# Fitting a helical minibinder to a DUF86 protein

This site on a DUF86 domain-containing protein from Desulfovibrionaceae posed a mixed chemical problem. Aliphatic side chains and prolines lay among charged groups and exposed backbone, so a binder had to cover nonpolar surface without stranding polar atoms away from water. All structures and effects described here came from computation, with variants judged by scoring the modelled interface, and none was measured experimentally.

Target sequence: MNKTDLGIFKLLDDMRISSERILATLEGQTRESFLDSEASWAAQDIIARRLSIIGEAAASLSRKYPDFCEKHPEIPFRVIIGMRNILVHDYGAIDWMLVWNTIQQDIPPLFAHVCSLMQLLDAD

Starting minibinder, 87 residues: QEPDDEKIKNAVLFLLLALLSKARKENPDLYPAINEAYNAIDDDELDEIYKGKNKKEAAIAFKKALLKKMDSKEKDVAEKILRDLDQ

In the starting model, binder helix 1 laid its leucines and a phenylalanine across target Val79, Gly82, Met83, Ile86 and Leu98. On either side, binder Asn10 hydrogen-bonded to target Asp90 and binder Arg24 paired with target Asp106. Helix 2 and the residues just beyond it met target Pro76, Arg78 and Val79. Each step mutated the working design, meaning the best binder up to that point.

## The proline loop, the central patch and the periphery

E36R, in helix 2, ranked far higher than the start and became the working design. The glutamate had made no steady target contact, and the arginine only grazed target Pro73. Elsewhere, binder Leu16 and Leu17 gained packing against target Val79, and binder Asn35 gained a hydrogen bond to the Pro73 backbone. The benefit may therefore have come from better seating of the whole binder.

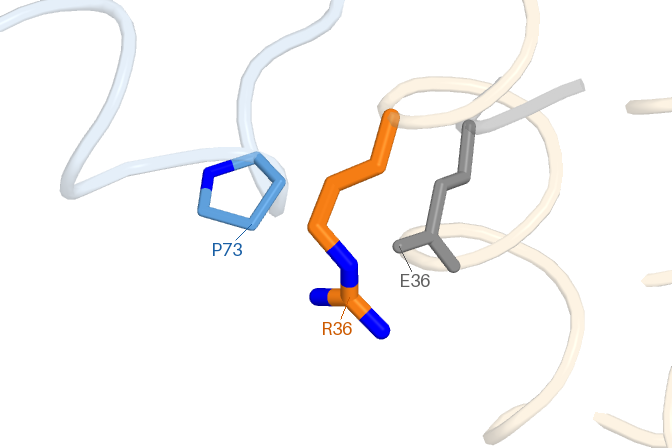
E36R beside target Pro73, with the old side chain in gray, the new one in orange and the target in blue. Dashes in these pictures mark polar contacts in a single prediction; a bond that most other predictions lack is treated as absent in the text.

L13I, in helix 1, was inferior by the score and was dropped. Leucine had spanned target Val79, Gly82 and Ile86, whereas isoleucine lost Val79. Glycine leaves room on a helix surface, and a side chain branched nearer its backbone probably filled that room less well. A new backbone hydrogen bond between binder Asn39 and target Arg78 did not compensate.

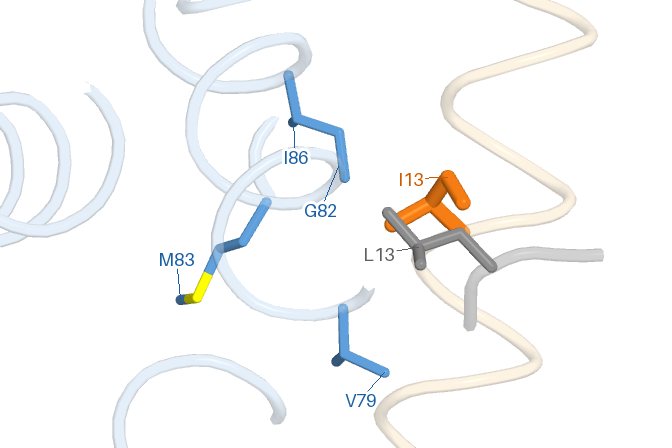
L13I with target Val79, Gly82, Met83 and Ile86.

E45K, in helix 3, was predicted to be harmless but no improvement, and was not kept. Neither side chain steadily engaged the target, consistent with the indifference to charge.

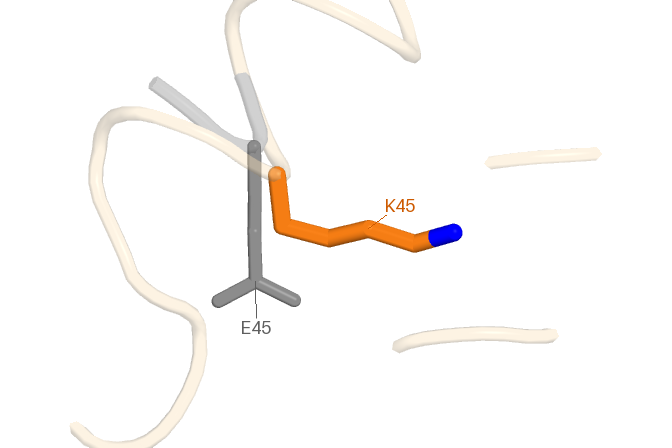
E45K, with no target residue near enough to draw.

Y31D and P32W, made together in helix 2, were predicted to be very damaging and were discarded. Binder Tyr31 had rested on target Pro76 and binder Pro32 on target Pro73, but the variant could not be placed reliably. Aspartate is a poor substitute for an aromatic ring against proline, and tryptophan may have crowded the loop, although this step could not separate the two effects.

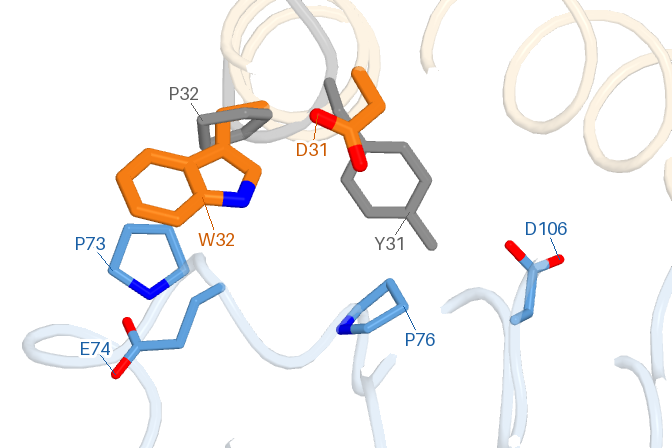
Y31D and P32W with target Pro73, Glu74, Pro76 and Asp106.

## Around target Asp106, Val79 and Arg78

R24K, in helix 1, ranked far lower, so arginine stayed. It had formed a salt bridge with target Asp106 and leaned against target Pro109. With lysine, no dependable binding geometry emerged. Positive charge alone was apparently insufficient, perhaps because the site needed the reach and multiple hydrogen-bond donors of the flat guanidinium group.

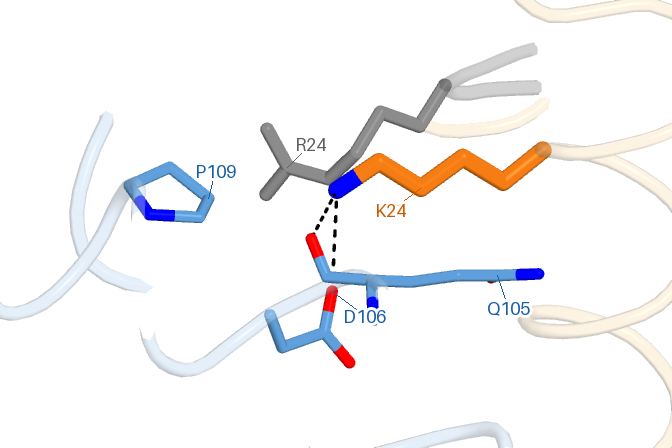
R24K with target Gln105, Asp106 and Pro109.

L16F, also in helix 1, was predicted to weaken binding greatly and was rejected. Leucine had sat against target Val79, while the phenylalanine variant had no well-defined placement. Since both residues are hydrophobic, the ring's size and rigidity were the likelier trouble.

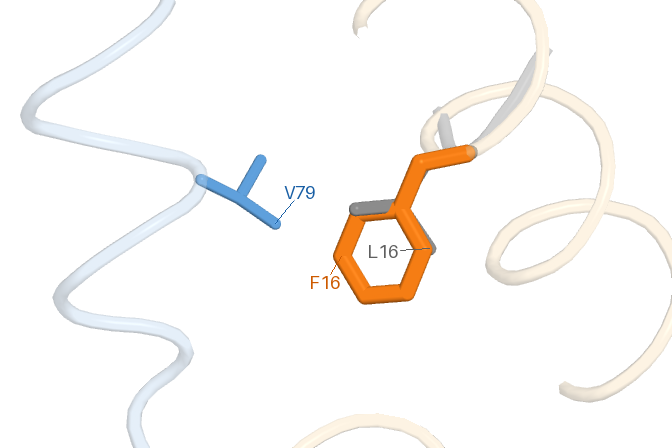
L16F beside target Val79.

Y38L, in helix 2, was far inferior by the score and was set aside. Tyrosine had lain against target Arg78 and Val79 and shared a backbone hydrogen bond with Arg78. The leucine complex was too uncertain to interpret, but a smaller aliphatic group plausibly could not cover both residues as the ring had.

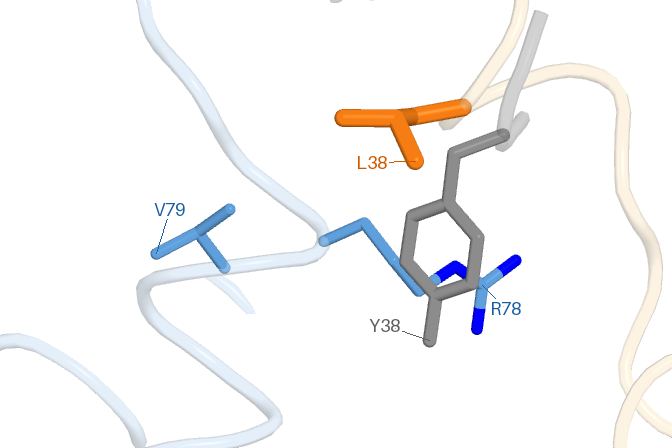
Y38L with target Arg78 and Val79.

D43Q, in helix 3, was predicted to be tolerated, ranking about level, and the working design stood. A salt bridge to target Arg78 dwindled to a glancing contact, and binder Asn10 lost its hydrogen bond to target Asp90. These links seemed to contribute little on balance, as often happens when water competes for polar groups.

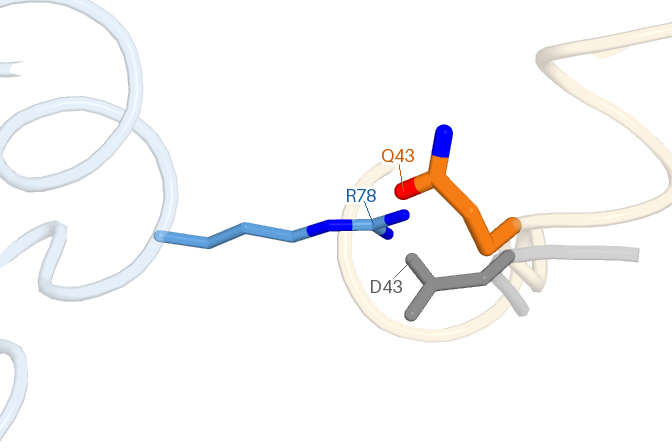
D43Q beside target Arg78.

R24L in helix 1, combined with N35Q in helix 2, ranked far lower and was not carried forward. Leucine could not replace the salt bridge to target Asp106. Binder Asn35 had hydrogen-bonded to the backbone of target Pro73 and Ile75 while touching Pro76, an arrangement that a longer amide might upset. The variant gave no trustworthy complex, and neither mutation could be blamed from this step alone.

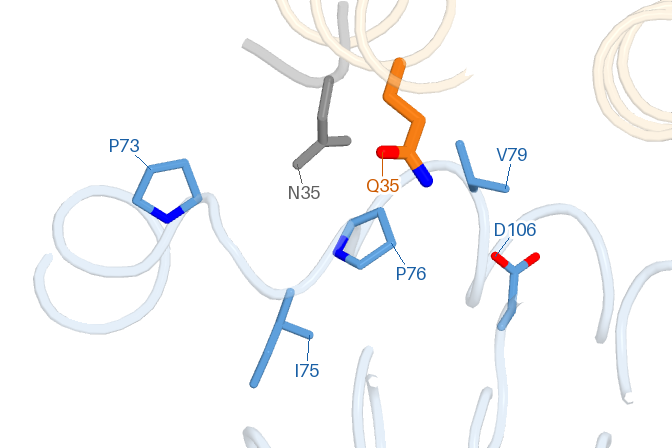
N35Q with target Pro73, Ile75, Pro76, Val79 and Asp106.

## The binding face of helix 1

L13E was predicted to be very harmful and was dropped. Leucine had covered target Val79, Gly82 and Ile86, and with glutamate the binder's position became uncertain. Burying a carboxylate on that nonpolar patch would probably be costly. Taken with L13I, this suggested that both shape and hydrophobicity mattered here.

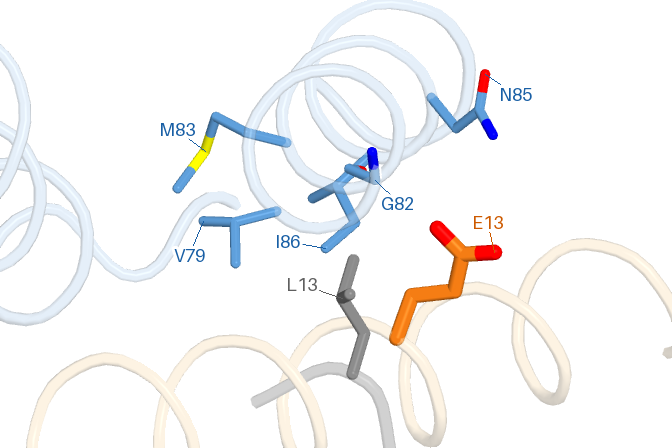
L13E with target Val79, Gly82, Met83, Asn85 and Ile86.

R24L alone ranked far below the working design and was rejected. Without the arginine that had met target Asp106 and Pro109, the model again found no reliable arrangement. This mutation was thus sufficient for a loss like that of the earlier pair, leaving the effect of N35Q unknown.

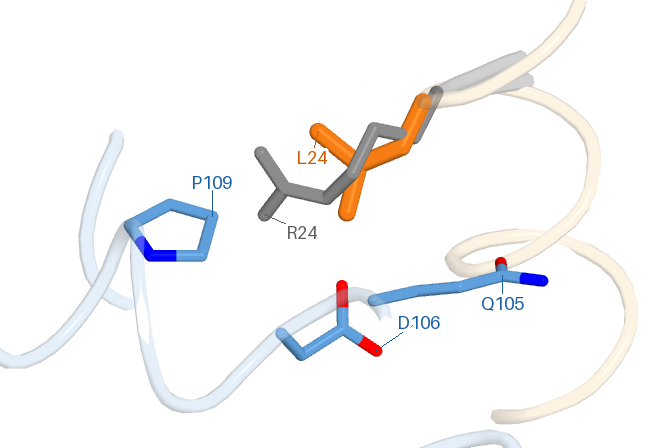
R24L laid onto the earlier design's pose, with target Gln105, Asp106 and Pro109.

L17Y was predicted to weaken binding severely, and leucine was retained. It had fitted against target Val79 and Leu98, whereas the tyrosine variant could not be positioned with confidence. A long ring ending in a hydroxyl was probably too bulky or too polar for that space.

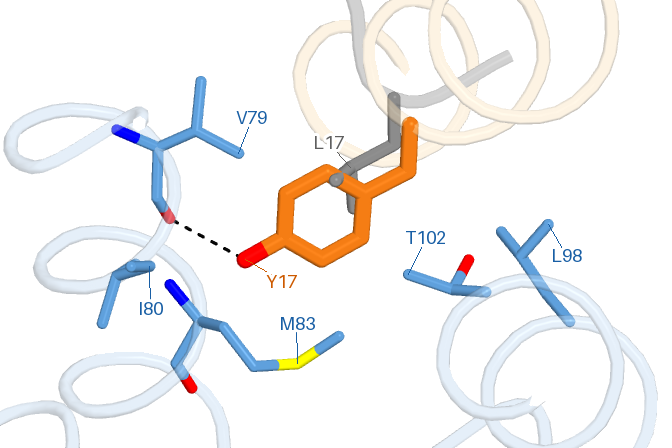
L17Y with target Val79, Ile80, Met83, Leu98 and Thr102.

## The outer helices and the acidic edges

K56E, in helix 4, left the ranking essentially unchanged and was not adopted. As at binder position 45, neither charge had a steady partner on the target.

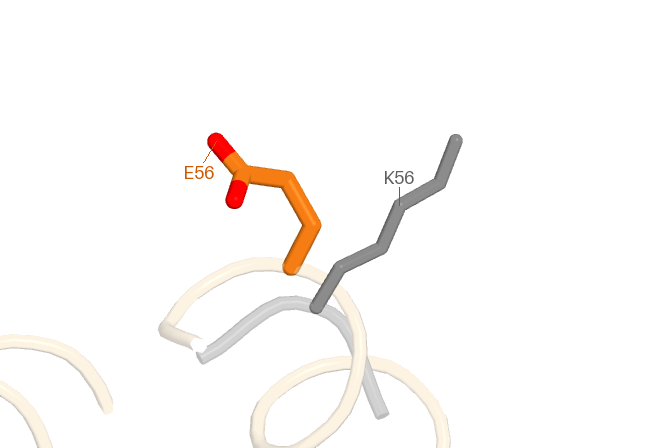
K56E, with no target residue within drawing distance.

E6R in helix 1 and L82F in helix 5 were together predicted to be advantageous, and both entered the working design. Binder Glu6 had only brushed the like-charged target Asp90. Arginine lay against that aspartate, formed a salt bridge with it and hydrogen-bonded to the backbone of target His89. Binder position 82 had no steady target contact before or after.

Packing also shifted: binder Phe14 gained target Met83 and binder Tyr31 gained target Glu74, while binder Leu17 lost target Leu98 and binder Leu20 lost target Val79. The new charge pair offered the simplest explanation, but neither mutation was tested alone, so the credit belonged to the combination.

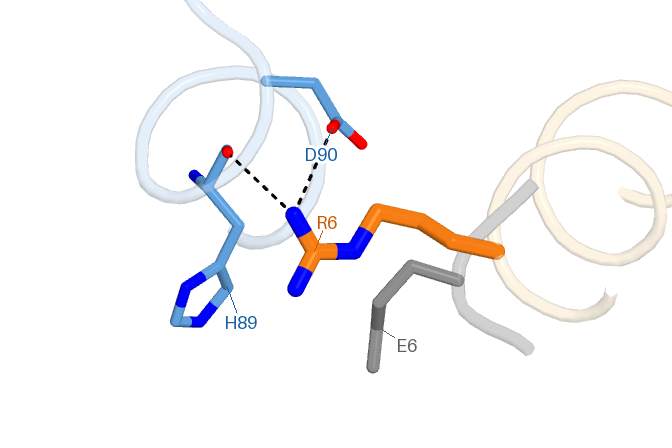
E6R with target His89 and Asp90.

N10R and R24Y, both in helix 1, were far inferior by the score and were discarded. Binder Arg10 still touched target Ile86 but lacked the asparagine's hydrogen bond to Asp90. Binder Tyr24 reached target Pro109 and His113, giving up the Asp106 salt bridge and a hydrogen bond to the Gln105 backbone. Binder Arg6 also lost packing against target Asp90, as did binder Phe14 against target Met83 and Ile86. The result fitted the earlier replacements of Arg24, although N10R may have contributed.

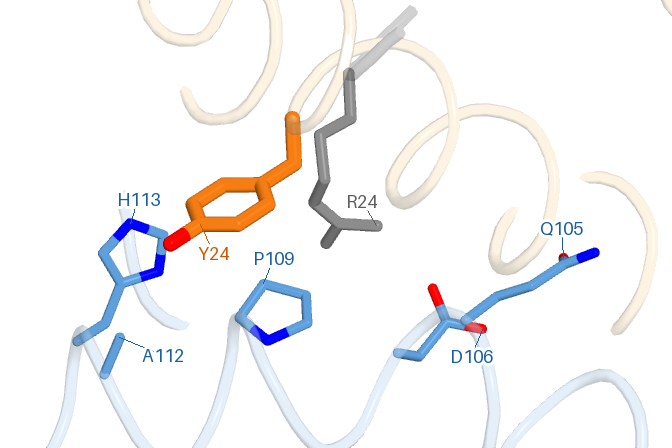
R24Y with target Gln105, Asp106, Pro109, Ala112 and His113.

S72K, in helix 5, ranked lower and was not kept. Neither residue held a steady target contact. Binder Tyr31 came away from target Glu74, but the contacts did not explain how this mutation caused the decline.

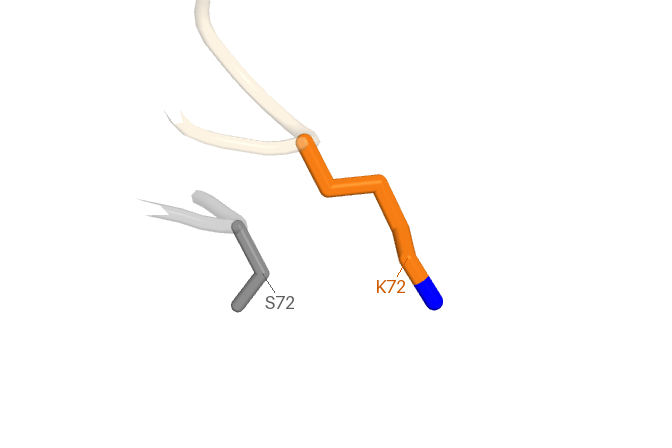
S72K, with no target residue close enough to show.

## Between target Val79 and Thr102

L17I, in helix 1, was predicted to strengthen binding and was carried forward. By then leucine was packed only against target Val79, and isoleucine kept that contact while adding target Thr102. Moving the branch point apparently improved the fit without the bulk or polarity that tyrosine had brought. The same exchange had ranked lower at binder position 13, so the preference depended on local shape.

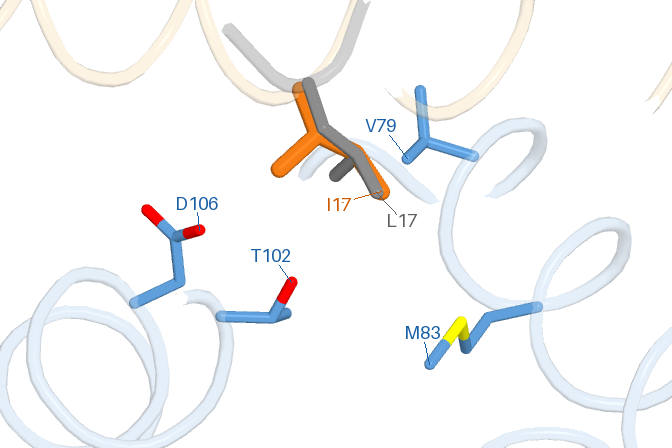
L17I with target Val79, Met83, Thr102 and Asp106.

## The whole interface

The best design overall carried E6R, L17I, E36R and L82F. It ranked far higher than the start, and its interface was predicted with confidence.

Final sequence: QEPDDRKIKNAVLFLLIALLSKARKENPDLYPAINRAYNAIDDDELDEIYKGKNKKEAAIAFKKALLKKMDSKEKDVAEKIFRDLDQ

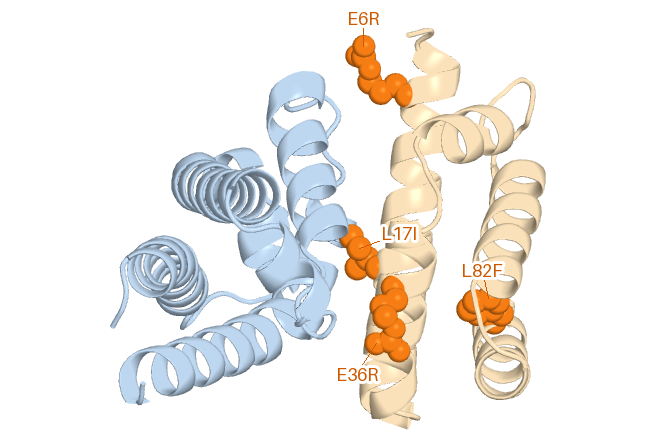
The final complex, with the target in pale blue, the binder in pale orange and side chains that differ from the start as orange spheres.

The predictions favored a closely fitted nonpolar centre. Binder Leu13, Leu16 and Ile17 gathered around target Val79, while binder Phe14 covered target Met83, Ile86 and Leu98. Binder Tyr38 supplied an aromatic surface against target Arg78 and Val79.

At the acidic edges, they favored arginine specifically at binder position 24, facing target Asp106, and supported Arg6 opposite target Asp90, though only as part of a pair. Binder Asn10 and Ser21 added hydrogen bonds at these edges. Binder Tyr31, Pro32 and Asn35 held the target's proline loop, and Arg36 was favored despite having no steady contact in the final model.

The predictions argued against aromatic rings at binder positions 16 and 17, glutamate or isoleucine at 13, leucine at 38, the combined Y31D and P32W mutations, and every replacement tried for Arg24. Charge reversals at binder positions 45 and 56, and removal of the Asp43 salt bridge, made little difference.